# Mutating an antibody Fv against a Streptomyces ACT domain

An asparagine just past the end of a helix marks the binding site on this target, an ACT domain-containing protein from Streptomyces. The binder was an antibody Fv. Every structure and binding outcome described here came from prediction, and none from measurement.

Target sequence: MEHIRLTVTLRPGHGTLARLATTLNNHHVRDLAYTSAPADTARAVVHVPLPDAVRAQHKLRRMVDVIDVTLD

Starting Fv: VH: QVQLVQSGAEVRKPGASVKVSCKASGDISEFYSISWVRQAPGQGLEWMGGIFPVFGYANYAQAFQGRVTITANESTSTAYMELSSLRSEDTAIYYCARKGLFRIDKYYWGAGTLVTVSS VL: DIQMTQSPSTLSASIGDRVTITCRASEGIIYSLAWYQQKPGKAPKLLIYKADELQSGAPSRFSGSGSGTDFTLTISSLQPDDFATYYCQQYDFDPLTFGGGTKLEIK

Predicted starting complex, target first:
């Protein structure tokens, strides 16, 4: 199955990684890498199957922690 | 594979509480969620809530908010569901179901626990 | 909450029949729809996920279709082992909700 990359920019904080993971719980995530950047942002790179991409992006954009979500 | 073993049948009077356990064994190294689903006699399936144990995050169906508490002990691979203020309509089989995080197809069910609420 | 309406509630059929069960969501759930089989005294068993993906180990005579709000489970040639109750469930948003069930009985 073809996978697509979502790049997620987030505000770091307590429980941000947990909310990210639980938001995507029902998608077949191939991998997720979460990095706290030095400044006021965190970044996640997530790979999901192509059919999941638009729905996953929509769900992520509703998270209070999320600043931006791009598809590659 | 994963096996889920639930605690034994319970009988309670109205107004009491009950706590059901669900212990996982087998290939349990993945991150996961545990859901609790009940089925009253002759009725359909009703989702009560669930937990992500590694995060300590639980959520509940509105119908059970304030009466149900779902917890987990990672060191024993055991999840618990406690339902308070029991009524006769809470008589049901209570199932636990375990799903791999990010894996809709990795889904395992316990055999169920009968809880009977009677005067 | 997303309501799941299943029909028919009871279905009588003979071995070898093609059987169709339907499920309608009160809101669009794209394809976040599962089908379960349950036999008396047993826990539900996942058959189909993502509306049309057959679970590993499920017989190939089971198939699913649909997207958005209208979904169908089909058994192409009914076998004795298939007499059971079938439930649909949406998993797009919490609370997860099930259809009312379809009891499939021998004619």
């Amino acid at each position: 199955m073809e996978h697509i990359r979502l790049t997620v920019t987030l505000r770091p904080g307590h429980g941000t990684l947990a909310r990210l993971a639980t938001t995507l719980n029902n998608h077949h995530v191939r991998d997720l890498a979460y990095t706290s950047a030095p400044a006021d942002t965190a970044r996640a790179v997530v790979h999901v199957p192509l059919p999941d991409a638009v729905r996953a992006q929509h769900k992520l954009r509703r998270m209070v922690d999320v600043i931006d979500v791009t598809l590659d | 594979q994963v096996q889920l073993v639930q605690s034994g049948a319970e009988v309670r009077k109205p107004g009491a509480s009950v706590k059901v356990s669900c212990k996982a064994s087998g290939d349990i190294s993945e991150f996961y969620s545990i859901s609790w689903v009940r089925q009253a006699p002759g009725q359909g399936l009703e989702w009560m809530g669930g937990i992500f144990p590694v995060f300590g995050y639980a959520n509940y169906a509105q119908a059970f908010q304030g009466r149900v508490t779902i917890t987990a002990n990672e060191s024993t691979s055991t999840a618990y569901m406690e339902l308070s203020s029991l009524r006769s309509e809470d008589t049901a089989i209570y199932y636990c179901a375990r799903k791999g995080l990010f894996r809709i197809d990795k889904y395992y069910w316990g055999a169920g626990t009968l809880v009977t609420v009677s005067s | 909450d997303i309501q799941m309406t299943q029909s028919p509630s009871t279905l009588s059929a003979s071995i070898g029949d093609r059987v169709t069960i339907t499920c309608r969501a009160s809101e669009g759930i794209i394809y976040s729809l599962a089908w379960y089989q349950q036999k008396p005294g047993k826990a539900p068993k996942l058959l189909i996920y993502k509306a049309d993906e057959l679970q590993s180990g499920a017989p190939s005579r089971f198939s699913g279709s649909g997207s958005g709000t209208d979904f169908t489970l089909t058994i192409s040639s009914l076998q004795p082992d298939d007499f059971a109750t079938y439930y649909c469930q949406q998993y797009d948003f919490d609370p997860l909700t099930f259809g009312g069930g379809t009891k499939l009985e021998i004619k």

Numbering is sequential along each chain. Binder residues carry VH or VL, and residues without a prefix belong to the target.

In the starting model, the asparagine, N25, touched VH F52, VH K99, VH L101 and VH F102. VH also covered the preceding helix at A18, A21 and T22. Both chains met N26 and H28 in the loop, and VL reached a second helix bearing D52, R55 and K59. Each design was built on, and compared with, the best design so far.

## VH K99Y+F102D and VL Y91S+D92E

VH K99Y+F102D with VL Y91S+D92E greatly reduced predicted binding, and no reliable complex emerged. VH K99 had hydrogen-bonded to N25, while VH F102 had packed against A21, L24, N25 and V29. VL Y91 had contacted N26, and VL D92 had formed salt bridges with R55 and K59. Placing a carboxylate against the largely nonpolar patch was plausibly costly, although all four mutations disturbed contact residues.

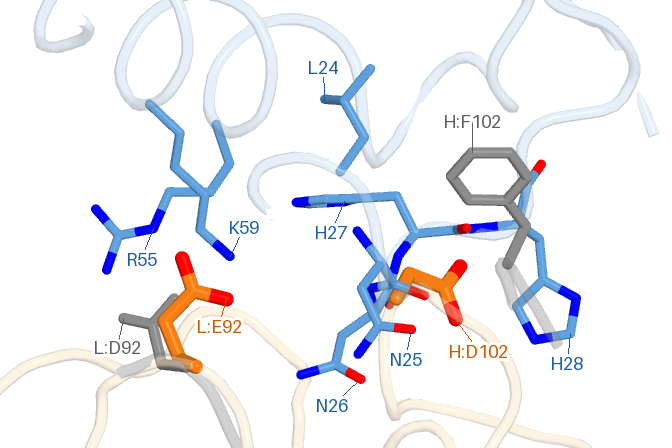
VH F102D and VL D92E are overlaid on the earlier pose near L24, N25, R55 and K59, with old side chains gray, new ones orange and target residues blue. The close-ups each come from a single predicted structure, whose polar contacts are dashed; only those that persist from model to model count as bonds in the text.

## VL G28S

With VL G28S, predicted binding was essentially unchanged. Glycine and serine alike only grazed R55, suggesting that this edge of CDR-L1 had room for a small side chain but little use for it. The starting design was retained.

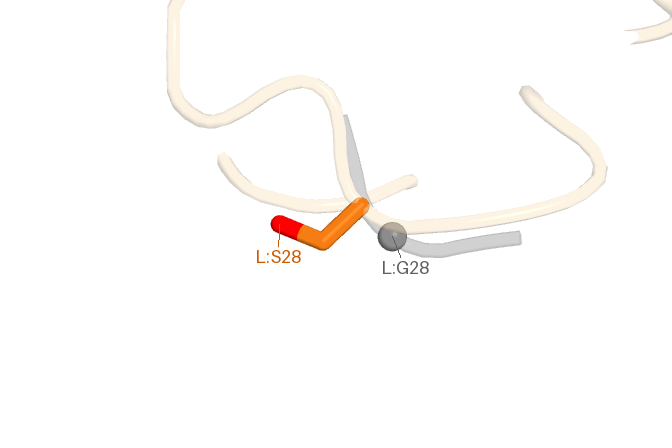
VL G28S is shown with no target residue close enough to draw.

## VH F52E+F55I and VL Y91L

VH F52E+F55I with VL Y91L was predicted to diminish binding sharply, leaving the pose uncertain. VH F52 had rested on T22 and N25, VH F55 on A18, A21 and T22, and VL Y91 on N26. Three rings were removed together, and the new glutamate probably suited the uncharged helix face poorly.

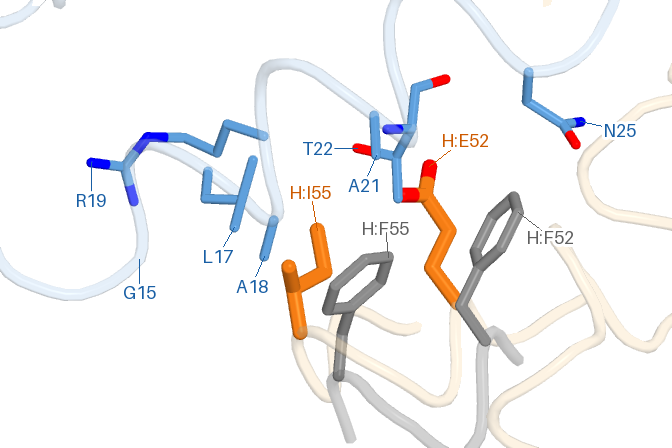
VH F52E+F55I is overlaid on the earlier pose near A18, A21, T22 and N25.

## VH I104L and VL G28E+I30D

VH I104L with VL G28E+I30D left predicted binding about the same and was not kept. VH L104 packed on N26 and H28 as isoleucine had. VL E28 gained a backbone hydrogen bond to R55, and VL D30 kept the packing there, but neither formed a salt bridge. Simply adding acids near the arginine brought no evident benefit.

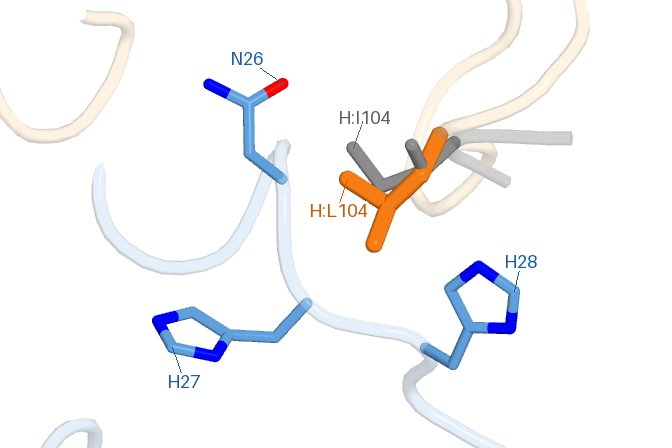
VH I104L is shown beside N26, H27 and H28.

## VH S33N+F55L+F102M+D105S

For VH S33N+F55L+F102M+D105S, predicted binding was strongly reduced, with no dependable pose. VH S33 and VH D105 had only brushed N25 and H28, respectively, whereas both phenylalanines had packed against the first helix. Flexible methionine may have been a poor substitute for the flat ring at VH 102, but that mutation was not isolated.

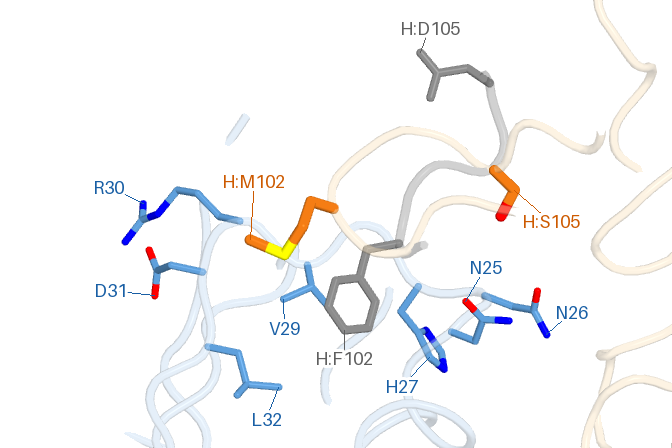
VH F102M+D105S is shown near N25, H27, V29 and L32.

## VH F55L+L101F and VL D94Y

VH F55L+L101F with VL D94Y greatly improved predicted binding, giving a new best design so far. VH L55 kept A18 and T22 while exchanging A21 for R19. VH F101 added T22 to the A21 and N25 contacts of the leucine. VL D94 had made no stable contact, but the longer tyrosine hydrogen-bonded to both N25 and N26.

Elsewhere, VH F31 met A21, VH V54 met A18, and VH K99 gained a hydrogen bond to N26. Fuller coverage of the helix and both asparagines probably explained the gain. VH F55L, also present in the preceding design, was evidently tolerated in this combination.

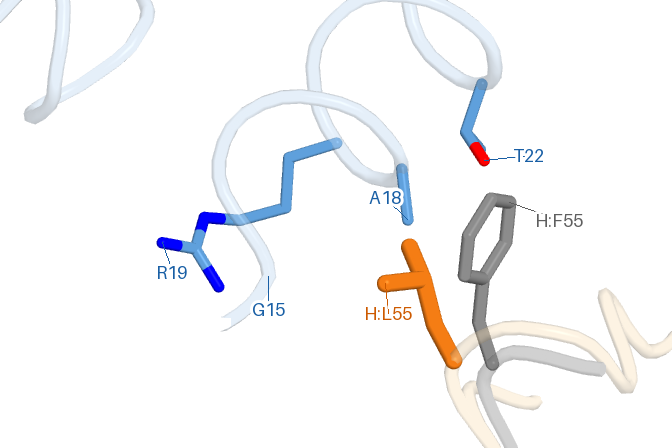
VH F55L is shown near A18, R19 and T22, with the old binder overlaid on the new pose.

## VH I28T+G100E and VL I30Y+F93E

VH I28T+G100E with VL I30Y+F93E was predicted to boost binding, and all four mutations were carried forward. VL F93 had lain against R55 and K59, whereas glutamate formed salt bridges with R55 and R62, complementing this basic helix. VL Y30 kept the packing on R55 and added a hydrogen bond to H58. VL K50 gained a salt bridge to D52 as VL Y31 lost contact with that residue. VH position 28 stayed off the target and VH 100 still only skimmed N25, making the VL mutations the likelier contributors.

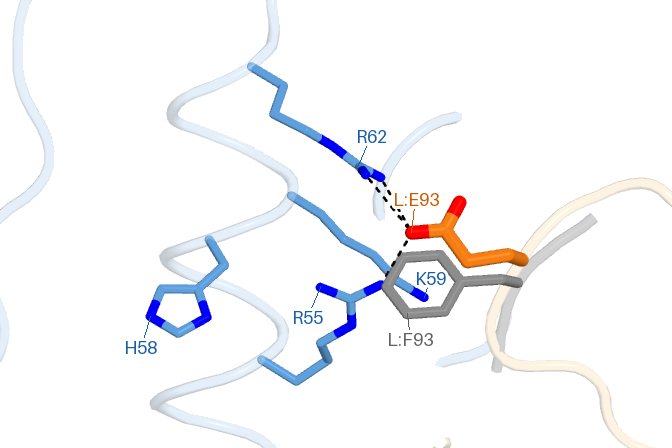
VL F93E is shown with R55, H58, K59 and R62.

## VH V54R+F102G and VL Y30Q+K50V

Under VH V54R+F102G with VL Y30Q+K50V, predicted binding was markedly reduced. VH G102 formed a backbone hydrogen bond with V29 but lost the ring's packing and the backbone bond to N25. VH R54 left A18, VL Q30 lost the bond to H58, and VL V50 could not pair with D52. A few new contacts, including one from VH S33 to N25, apparently did not offset these widespread losses.

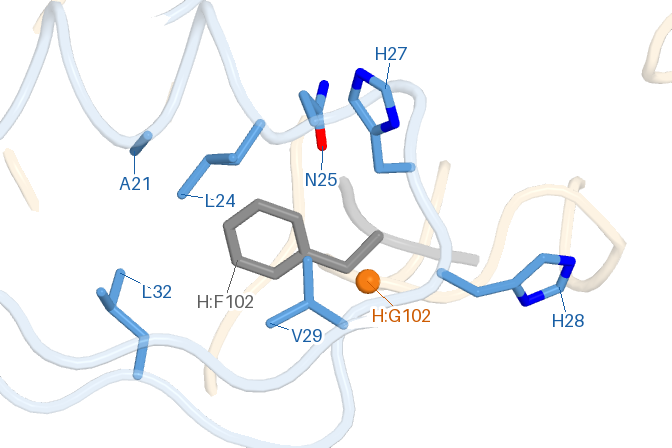
VH F102G is shown near A21, L24, N25 and V29.

## VH I104P and VL D92G+Y94L

VH I104P with VL D92G+Y94L severely reduced predicted binding, and the Fv could not be placed with confidence. VH I104 had packed on N26 and H28 and made a backbone hydrogen bond to H28. Proline lacks a backbone NH and may have distorted the loop. The VL mutations removed the carboxylate paired with R55 and K59 and the tyrosine bonded to both asparagines.

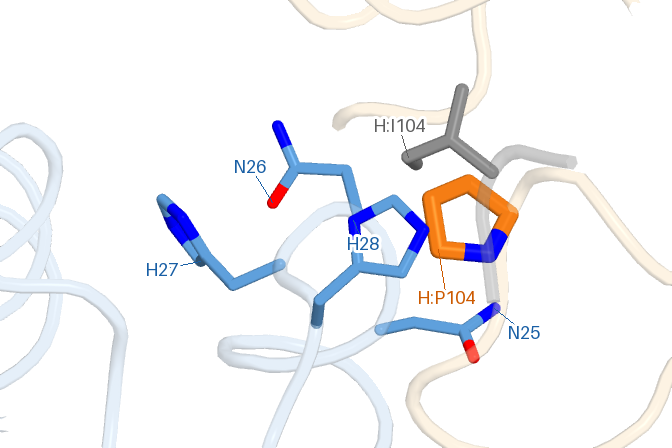
VH I104P is shown with N25, N26, H27 and H28.

## VH F31L+K106R and VL I29V

VH F31L+K106R with VL I29V improved predicted binding and became the best design so far. VH L31 made less contact with A21 than phenylalanine had, and the other two positions had no lasting contact before or after. VH F102 gained a backbone hydrogen bond with V29, hinting at a small loop adjustment, but the contacts offered no clear explanation.

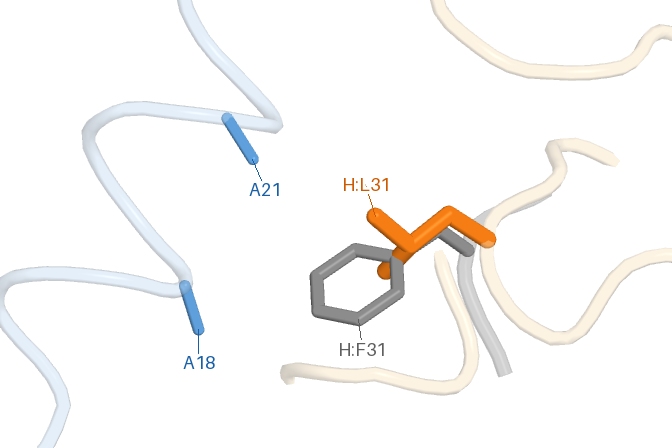
VH F31L is shown near A18 and A21.

## VH Y107I

VH Y107I was predicted to boost binding and was adopted. Neither side chain made a stable contact with the target, so the interface did not explain the result. An indirect effect on the base of CDR-H3 was possible.

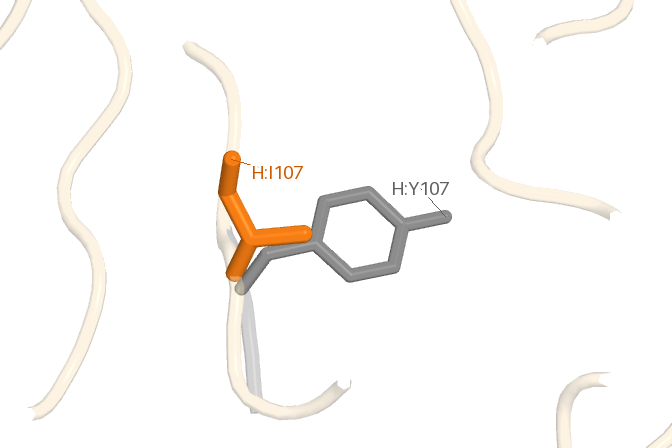
VH Y107I is shown with no target residue within drawing range.

## VH K99M+F101S+R103K

After VH K99M+F101S+R103K, predicted binding was greatly reduced and no convincing pose remained. Methionine could not replace the hydrogen bonds from VH K99 to N25 and N26, and serine offered little of the surface that VH F101 had laid over A21, T22 and N25. The conservative exchange at VH 103, which had only grazed the target loop, seemed a less likely cause.

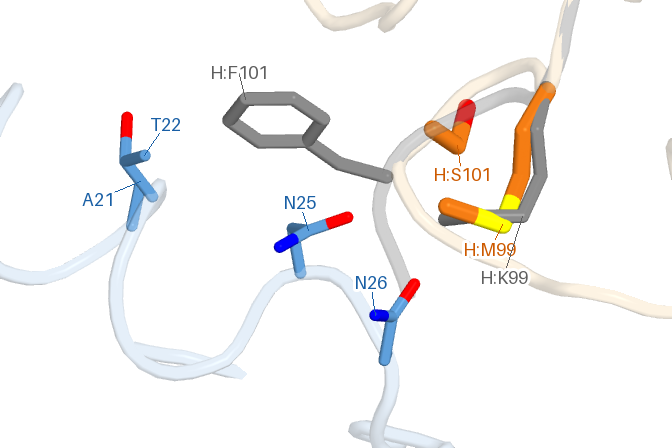
VH K99M+F101S is overlaid on the earlier pose near A21, T22, N25 and N26.

## VH F101L

VH F101L alone reduced predicted binding. Leucine kept the packing on N25 but lost A21 and T22. VH L55 also lost R19 and VL Y49 lost H28, although VH D105 gained packing on H28. This single reversion showed that phenylalanine was favored over leucine here, probably because its broader ring spanned both helix and loop.

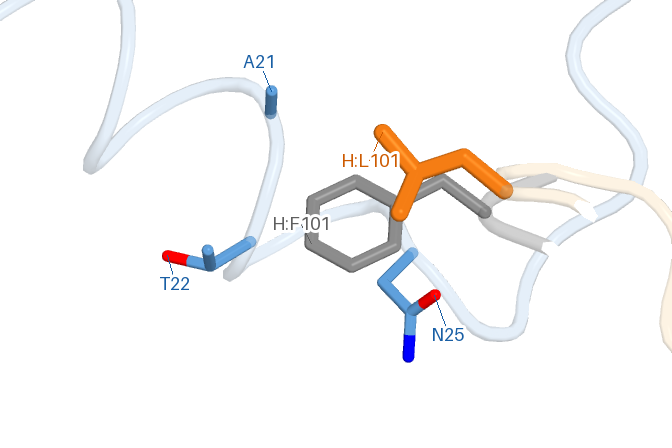
VH F101L is shown against A21, T22 and N25.

## VH F52Y+F102L and VL Y31S+E93D

VH F52Y+F102L with VL Y31S+E93D was predicted to diminish binding greatly, without a trustworthy pose. The mutations added a hydroxyl to the ring facing T22 and N25, removed the rings beside L24 and P51, and shortened the acid paired with R55 and R62. Although three were conservative, the combination suggested that shape and reach mattered as well as chemical class.

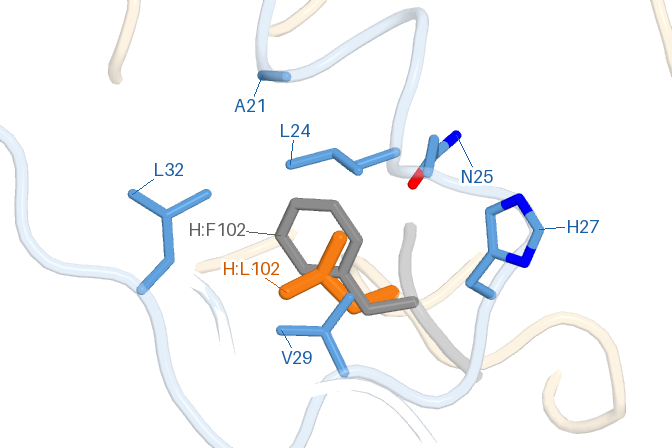
VH F102L is shown near A21, L24, N25 and V29.

## VH V54S+F102N and VL K50L

VH V54S+F102N with VL K50L left predicted binding much reduced and the complex poorly defined. Polar side chains replaced the hydrophobic ones that had covered A18 and the patch around L24 and V29. VL K50 had packed on H28 and paired with D52, and leucine could not supply its charge. Any of these losses could have contributed.

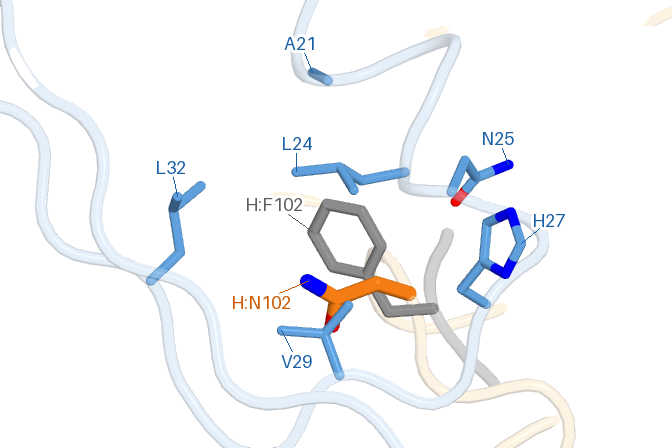
VH F102N is shown beside A21, L24, N25 and V29.

## VH L55F+F101L and VL E93D

VH L55F+F101L with VL E93D reduced predicted binding and was set aside. VH F55 exchanged R19 for A21, while VH L101 only brushed A21 and N25. VL D93, one methylene shorter than glutamate, lost both salt bridges, and the bridge from VL K50 to D52 also disappeared. Because VH F101L was unfavorable alone, the cost of the other two mutations remained uncertain.

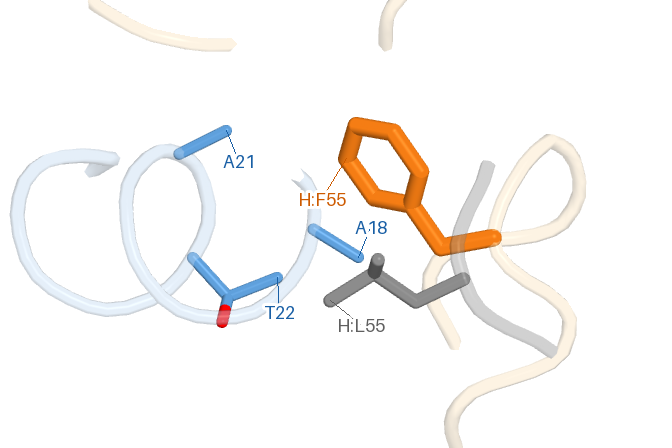
VH L55F is shown near A18, A21 and T22, with the old binder overlaid on the new pose.

## What the predictions favored

The best design overall was the one completed by VH Y107I. It carried VH I28T+F31L+F55L+G100E+L101F+K106R+Y107I and VL I29V+I30Y+F93E+D94Y. Its interface was modelled with confidence, and its predicted binding was greatly improved over the start.

Final Fv: VH: QVQLVQSGAEVRKPGASVKVSCKASGDTSELYSISWVRQAPGQGLEWMGGIFPVLGYANYAQAFQGRVTITANESTSTAYMELSSLRSEDTAIYYCARKEFFRIDRIYWGAGTLVTVSS VL: DIQMTQSPSTLSASIGDRVTITCRASEGVYYSLAWYQQKPGKAPKLLIYKADELQSGAPSRFSGSGSGTDFTLTISSLQPDDFATYYCQQYDEYPLTFGGGTKLEIK

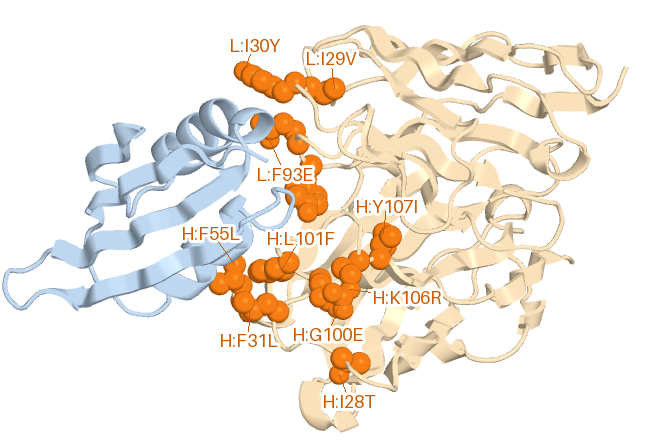
The whole final complex is shown with the target pale blue, the binder pale orange and side chains that differ from the start as orange spheres.

Around N25 and N26, the predictions favored hydrogen-bonding partners, namely VH K99, VL Y94 and the backbones of VH F102 and VL Y91. The adjoining helix suited hydrophobic cover from VH F52, VH V54, VH L55 and especially VH F101, whose advantage over leucine was isolated. Phenylalanine also appeared important at VH 102, against A21, L24 and V29. All five replacements there accompanied large predicted losses, although none was tested alone. Isoleucine or leucine at VH 104 covered N26 and H28.

On the second helix, the predictions favored matched charges with enough reach: VL D92 for R55 and K59, VL E93 for R55 and R62, and VL K50 for D52. Tyrosines at VL 30 and VL 31 packed on R55 and P51. Extra acids in CDR-L1 brought no evident gain. With the caution that most mutations came in groups, the predictions argued against shrinking the CDR-H3 rings, putting polar side chains on the hydrophobic contacts, introducing proline at VH 104, and removing the partners of the two asparagines or the charged helix.